# A strand and a helix against an alpha/beta hydrolase

The starting design, a 70-residue minibinder, paired its third strand with an edge strand of an alpha/beta hydrolase and laid its second helix across the neighboring surface. The structures and binding effects described here, however believable, were computed and not measured.

Target: MRFFSGFCFKNEEALFEPYLIKSAFCVAGFSYGAIQAFEYAFTCKERIDTLQLFSPAFFGDKNAKFKKLQTLSFTKNSDAYTQNFMQNCAYPSTFDMQPFFKKGSIEELSELLHYTWDEAHLRSLQERGVNIEVYIGEDDAIINALHVKDFFIPFATVYYLKKVGHILKN

Starting binder: QSLEDLLEEELEELETSVTSTSDTETGIVTFSTSDGDIYFRSSANTEARIRRARFVLIVYLLQVLEEEAQ

This is the structural model for those sequences.
Amino acid sequence: MRFFSGFCFKNEEALFEPYLIKSAFCVAGFSYGAIQAFEYAFTCKERIDTLQLFSPAFFGDKNAKFKKLQTLSFTKNSDAYTQNFMQNCAYPSTFDMQPFFKKGSIEELSELLHYTWDEAHLRSLQERGVNIEVYIGEDDAIINALHVKDFFIPFATVYYLKKVGHILKN
Amino acid sequence: QSLEDLLEEELEELETSVTSTSDTETGIVTFSTSDGDIYFRSSANTEARIRRARFVLIVYLLQVLEEEAQ
Repeated sequence: MRFFSGFCFKNEEALFEPYLIKSAFCVAGFSYGAIQAFEYAFTCKERIDTLQLFSPAFFGDKNAKFKKLQTLSFTKNSDAYTQNFMQNCAYPSTFDMQPFFKKGSIEELSELLHYTWDEAHLRSLQERGVNIEVYIGEDDAIINALHVKDFFIPFATVYYLKKVGHILKN
Repeated sequence: QSLEDLLEEELEELETSVTSTSDTETGIVTFSTSDGDIYFRSSANTEARIRRARFVLIVYLLQVLEEEAQ
């Protein structure tokens, strides 16, 4: 199995270990890493049976002003931005995020904010027999859980979990 | 009340409180529980998808109960 890490994360596949399908034919990703996992699966020539998307980064429901403020805030004080980002990832839990922290880049942040999930590509994967799973916490403070759920239902098995946030912890 | 007692109560409630609905226009099946909802398109391997869904909910419940326990 291959795992793609989220923005500002390292080694966080350990947080999702109980959900992970440990197979050579599984690709998984968290948040920004879900975008990378999907793009890898879509372009990959090798067999893929399952694509697991954990709290996929989704900001198509946000306007340009929101996205500009995010990148400006990061540029102005990237340490403060990432501390607040990691706190919002942990919400509602008090889980210690430090072991999983790796400072992200402005390029990664810009990419995740402006990424558009292509429905035709999602359908193409589904038609190729790839089983797509999406995991969403109802209390996610990073993405809009309801919007993400409604978007992915046509393409995937969607696990909409109550009482948990972006890292799927309470 | 012990963590094991809380887990046993939640698992029994999960097994007895799961409801399912099917939208014939979209083919989307919804399993609704007090702890979460699962959405999937009815297709081949429905039994396997149900078993997977039950496993995911159990993992989630164990995680939530452990975090709520002192």

Binder D37 and Y39 made backbone hydrogen bonds to target Y160 and V158. On the helix, R52 formed a salt bridge with target E133, while V56 rested on target Y19, Y135 and Y159. Each step mutated the current lead, the best binder so far.

## The paired strands and their flanks

Step 1 was D37P/Y39R/L57I/Y60S. Besides the strand pairing of D37 and Y39, L57 grazed target L161, and Y60 covered target L161, K162 and V164. Following these mutations, predicted binding was weaker. No reliable pose emerged. Proline lacks the amide hydrogen used in strand pairing and serine cannot fill a tyrosine's space, so either may have contributed.

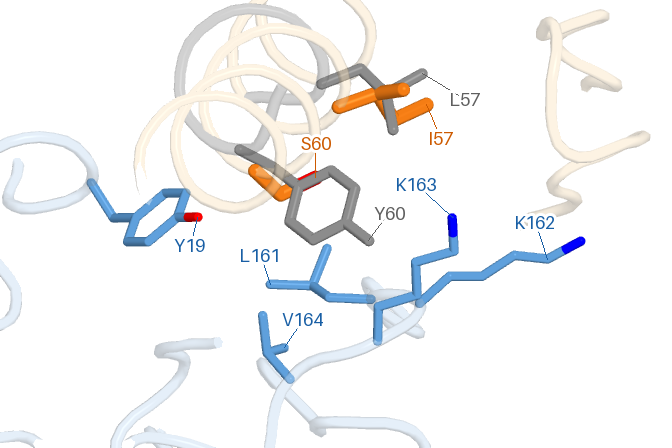
Y60S and L57I near target L161, K162 and V164, with old side chains gray, new ones orange and target residues blue. Here and below, any dashes link polar atoms that lie close in one sampled model; only those that persist from model to model count as bonds in the text.

Step 2, D37Y/I38L, again replaced the paired D37, along with I38, which lay on target Y159. The variant was expected to bind about as well as the current lead and was not kept. Y37 only brushed target K162 and L38 had no lasting contact, but Y39 gained packing on target Y160, perhaps compensating.

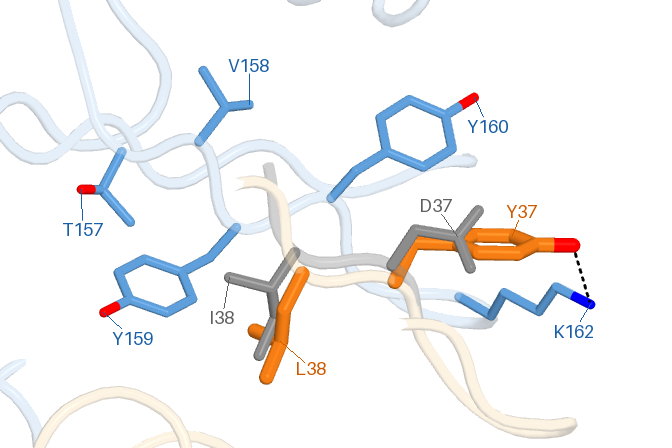
D37Y and I38L beside target Y159, Y160 and K162.

Step 3 was Y39E/V64M. Y39 had packed on target K149, I153 and V158, while V64 skimmed target V164 and N170. Computed against the current lead, the outcome was positive, and both were kept. E39 formed a salt bridge with target K149, D37 gained one with target K162, and M64 packed on target K163 and N170. Charge pairing and methionine's reach plausibly outweighed the backbone bonds that were lost.

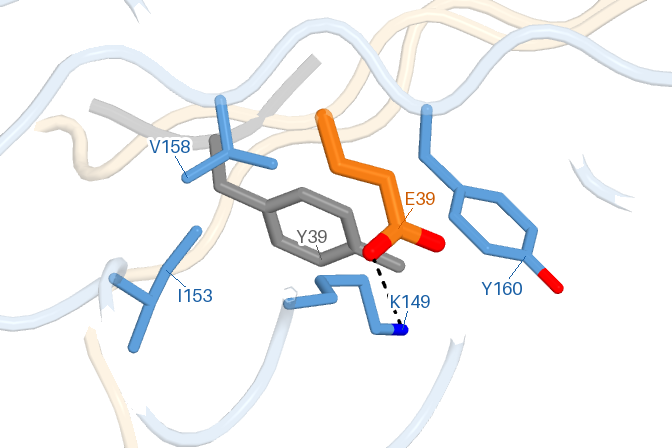
Y39E among target K149, I153, V158 and Y160.

Step 4, D37E/S43E, lengthened the acid paired with target K162 and replaced a loop serine with no regular partner. The binder bearing them was predicted to stick better and became the current lead. E37 kept the salt bridge and added a backbone bond to target K162, E39 paired with target Y160, and E43 grazed target Q126. The strand seemed to have settled into a shifted register.

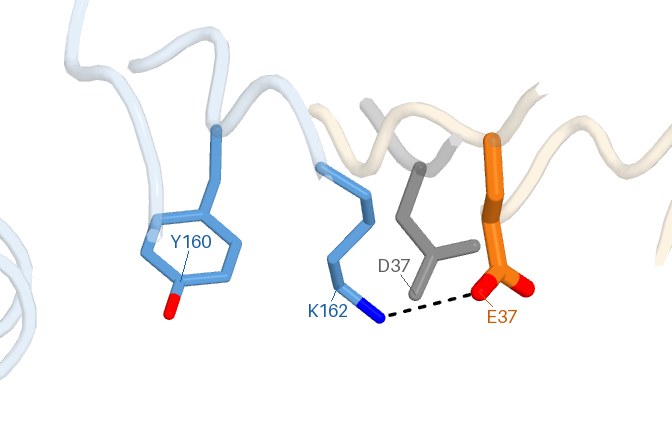
D37E beside target Y160 and K162.

Step 5 was E39D/R41K/R49M/F55W. E39 bridged target K149 and K162, and R41 packed on target I153 and paired with target V158. R49 lightly touched target N131, T157 and Y159, as F55 did target P18. Given these mutations, the binder was predicted to bind far worse. W55 bonded to the backbone of target P18 and M49 remained peripheral, but D39 lost target K162 and K41 lost its backbone pairing, suggesting a loosened strand.

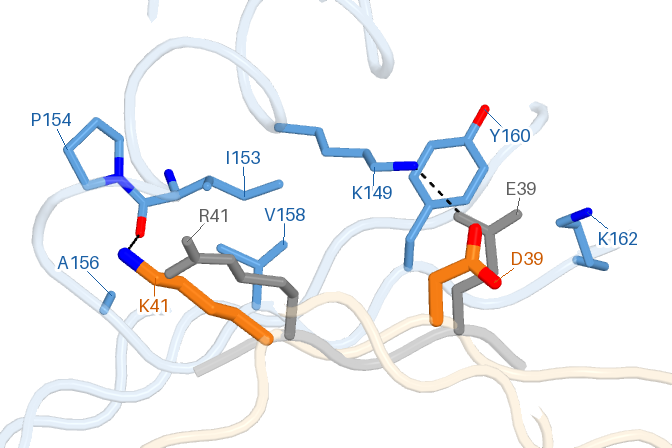
E39D and R41K near target K149, I153, V158 and K162.

Step 6, E10L/R41H, changed a first-helix residue outside the interface and the arginine touching target I153 and V158. Where these were made, computed affinity slipped. H41 retained both contacts and L10 made none, so the contacts left the decline unexplained.

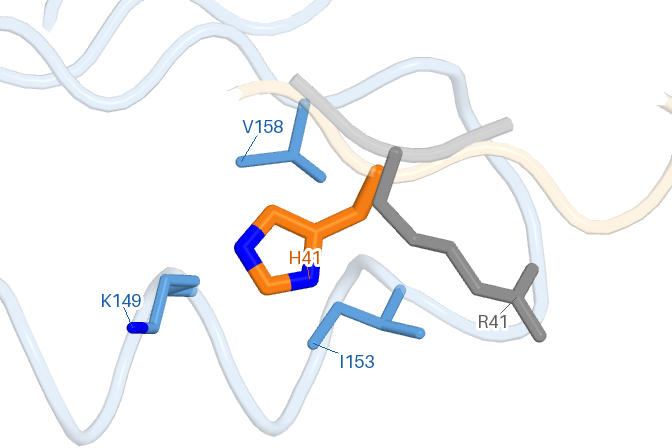
R41H beside target K149, I153 and V158.

## The helix face

Step 7, R41M/V56W, replaced that arginine and the valine seated among three target tyrosines. Following the change, predicted binding was much weaker. The binder could not be placed with confidence, possibly because tryptophan overfilled the valine's site.

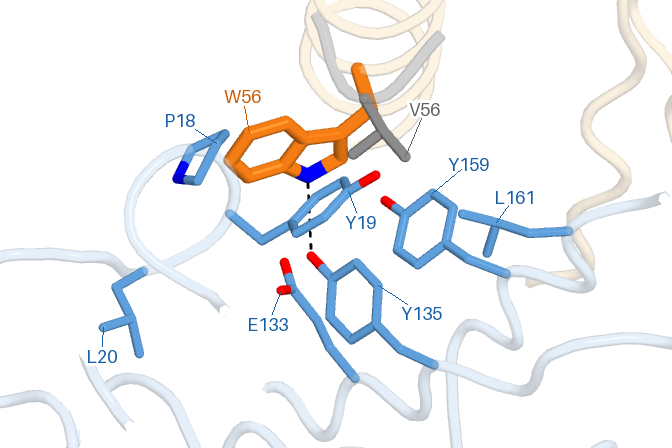
V56W among target Y19, Y135 and Y159.

Step 8, E37I/V56K, altered the same valine and the glutamate holding target K162. This variant was expected to bind far less tightly than the current lead. Again no dependable pose was found. Removing a salt bridge and burying a charge among aromatic rings were both plausible costs.

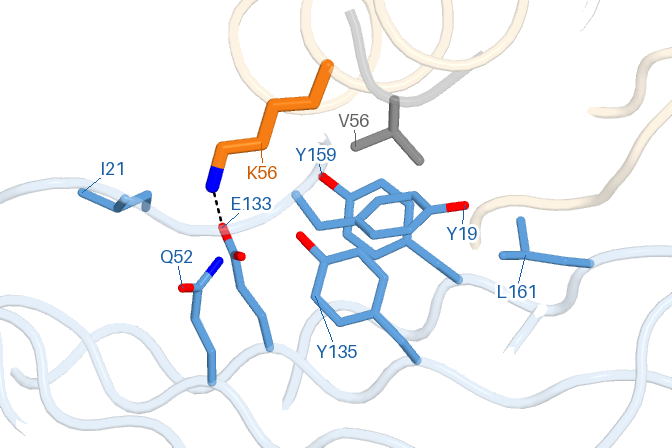
V56K near target Y19, E133, Y135 and Y159.

## Where strand and helix meet the target

Step 9 was E39S/F40I/R41Q/F55Y. E39 and R41 paired with the target strand, F40 lay on target Y159, and F55 grazed target P18. The computed outcome against the current lead was negative. Y55 bonded to the backbone of target P18 and Q41 still packed on target I153, but S39 and I40 made only glancing contacts. Lost salt bridges and backbone pairing probably mattered more.

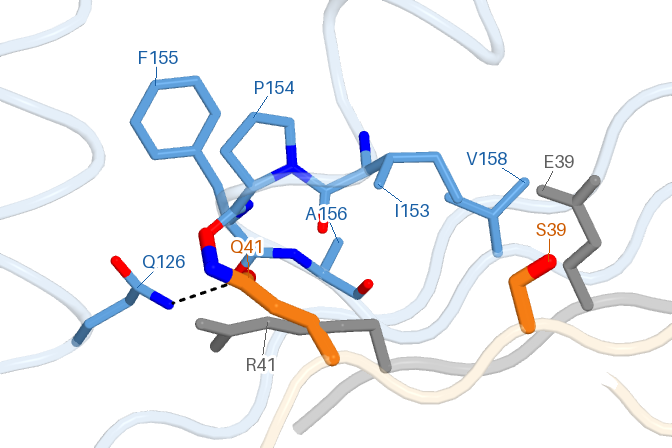
R41Q and E39S near target I153, P154 and V158, with the old binder laid onto the new pose.

Step 10 was L3R/F55A/V59I/Q63E. L3 had no target partner, V59 packed on target P18 and Y19, and F55 and Q63 skirted that patch. The binder bearing these was predicted to stick worse. I59 preserved the packing and E63 leaned on target P18, while R3 and A55 engaged nothing. Across the interface, E37 and E39 loosened their hold on target K162, a possible cause.

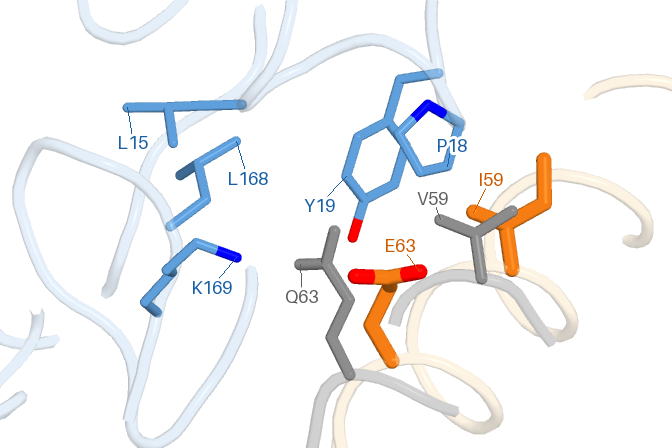
Q63E and V59I near target L15, P18, Y19 and K169.

Step 11, E37K/F40V, reversed the charge facing target K162 and shrank the residue on target Y159. With these mutations, the binder was predicted to bind much worse. V40 still packed on target Y159, but K37 scarcely reached target K162, and E39 lost its salt bridge there too. Repulsion between the lysines was a likely factor.

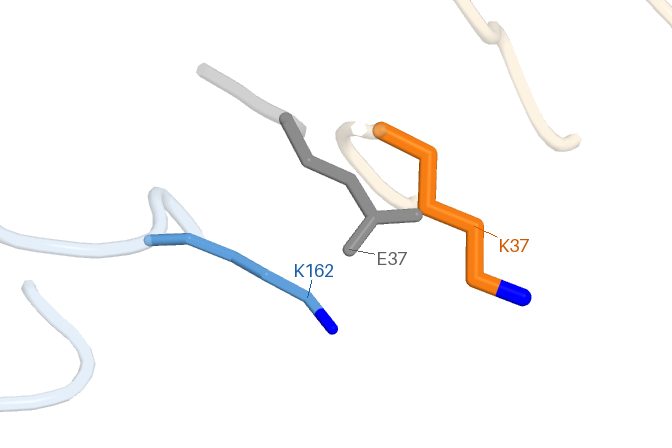
E37K beside target K162.

Step 12, E37A/E39F, removed both acids paired with target K162. Where this was done, modelled affinity fell. A37 and F39 paired with target Y160 and V158, the starting register, and F39 packed on target K149, I153 and Y160. That packing apparently could not replace the salt bridges.

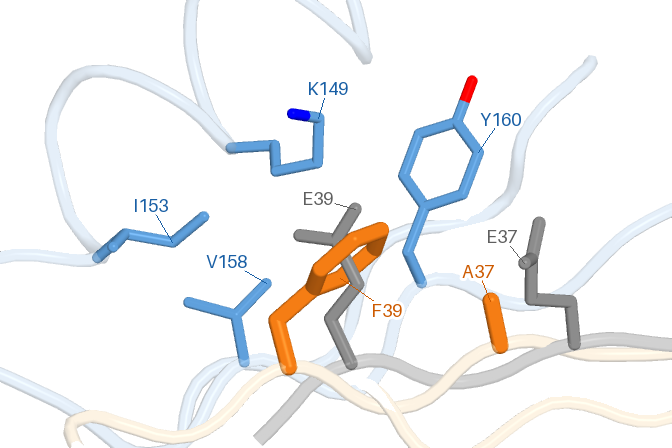
E39F and E37A near target K149, I153, V158 and Y160, with the old binder laid onto the new pose.

Step 13, F40M/F55E, replaced the rings resting on target Y159 and grazing target P18. Following these mutations, predicted binding weakened. M40 moved to target T157 and E55 found no partner. E37 and E39 lost their backbone bonds, suggesting that the strand had slid.

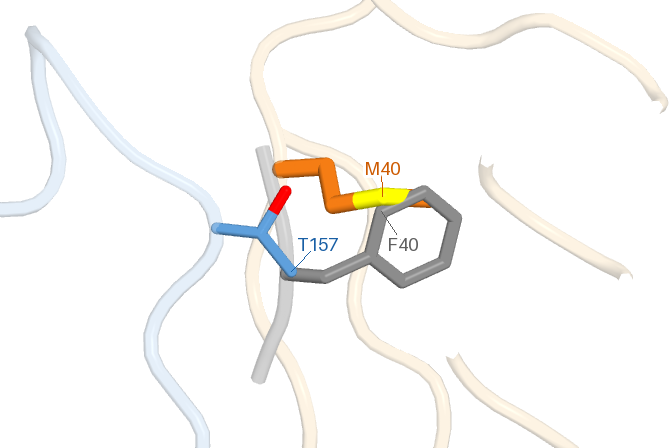
F40M beside target T157, with the old binder laid onto the new pose.

## The patch around target T157

Step 14 was R41H/R49K. R41 contacted target I153 and V158, while R49 only brushed target N131, T157 and Y159. The variant was expected to bind more tightly and became the current lead. H41 kept the arginine's contacts, K49 hydrogen-bonded to target N131 and T157, and S42 also bonded to target T157. Since R41H had fared worse alongside E10L, the lysine may have helped, though neither mutation was tried alone.

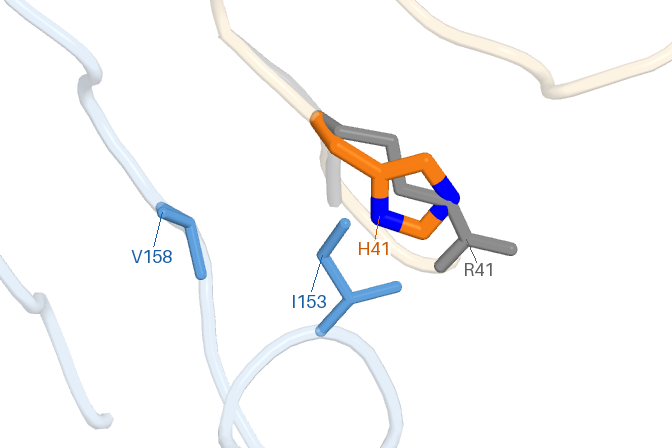
R41H beside target I153 and V158.

Step 15 was S20I/S22V/F40L/N45V. Of these residues, only F40 had a steady contact, with target Y159. The computed outcome was positive, and all four were carried forward. L40 stayed on target Y159, and the other three remained outside the interface. H41, E43 and K49 gained packing on target K149, P154 and T157, respectively, although E39 released target K149 and S42 left target T157. Isoleucine and valine favor strands and may have steadied the binder's sheet.

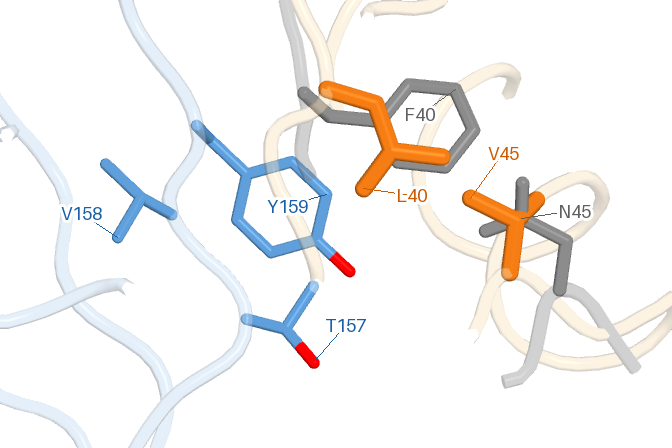
F40L and N45V, shown with target T157, V158 and Y159.

## Charged contacts and the surface over target Y159

Step 16 was E37R/E39F/E43K/E67M. E37 and E39 held target K162, E43 packed on target P154, and E67 engaged target K169 and N170. The binder bearing these was predicted to stick far worse. F39 packed on target K149 and Y160, but R37 and M67 barely made contact and K43 detached. Stripping acids from a lysine-rich surface probably explained much of the loss.

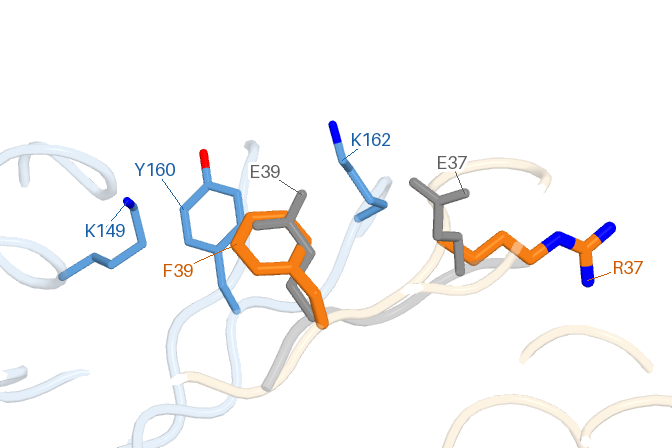
E39F and E37R near target K149, Y160 and K162.

Step 17, E39D/A53G, shortened the acid on target Y160 and K162 and removed the methyl group on target Y159. Given these mutations, the binder was predicted to bind far worse. D39 kept its backbone bond and salt bridge but lost its packing, while G53 hardly touched target Y159. Glycine may also have destabilized the helix.

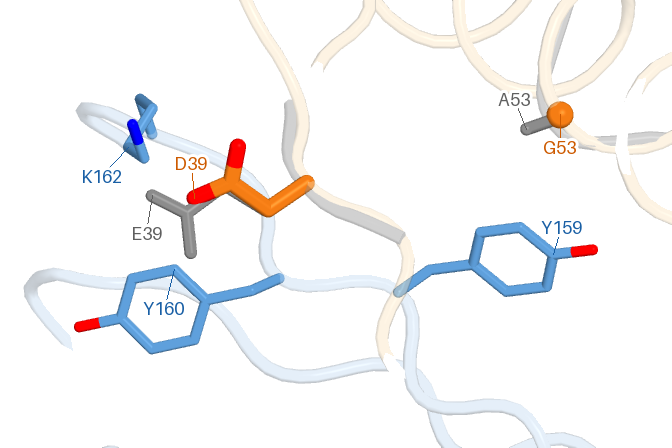
E39D and A53G beside target Y159, Y160 and K162.

Step 18 was L40V/R52Y. Both residues packed on target Y159, and R52 also engaged target Y19, I21, E133 and Y135. Where these were made, computed affinity dropped sharply. No trustworthy pose remained, plausibly because tyrosine could not reproduce arginine's salt bridge and hydrogen bonds.

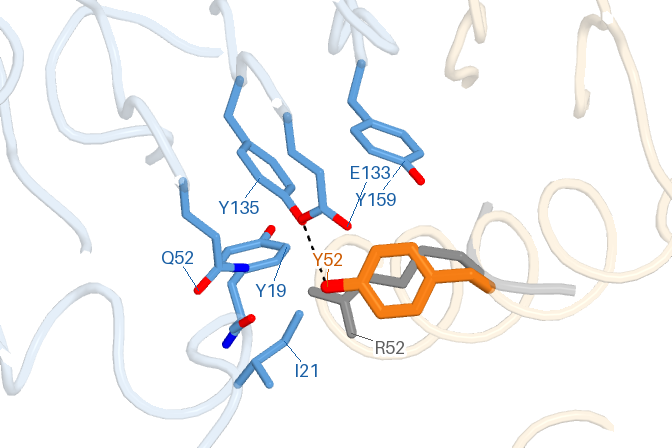
R52Y among target Y19, I21, E133, Y135 and Y159.

## What the target asks of a binder

The best design came from step 15. It had a confidently modelled interface and was predicted to bind far better than the start.

Final binder: QSLEDLLEEELEELETSVTITVDTETGIVTFSTSDGEIELHSEAVTEAKIRRARFVLIVYLLQMLEEEAQ

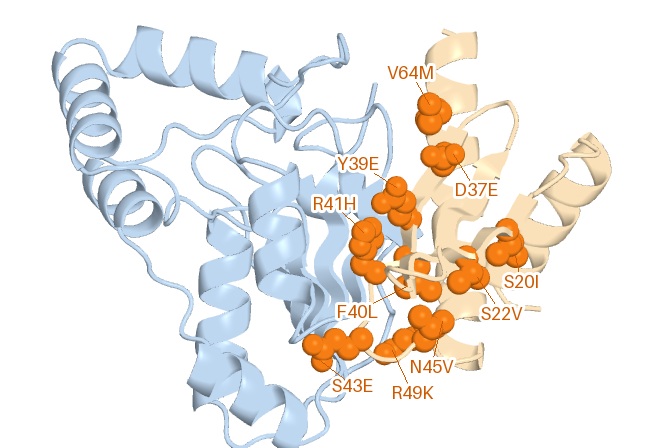
The final complex, with the target pale blue, the binder pale orange and side chains that differ from the start as orange spheres.

The predictions favored a binder strand paired with target V158, Y160 and K162. It did best with glutamates at 37 and 39 facing target K162, leucine at 40 on target Y159, and histidine at 41 against target K149 and I153, accompanied by lysine at 49 on target T157.

On the binder helix, they favored R52 reaching target E133, compact A53 and V56 against the target tyrosines, and V59 on target P18 and Y19. Farther along, Y60 covered target L161 and V164, M64 met target N170, and E67 paired with target K169.

Although mutations always came in groups, leaving individual blame uncertain, the predictions argued against proline or positive charge at binder position 37, aspartate at 39, glycine at 53, bulk or charge at 56, and the loss of R52.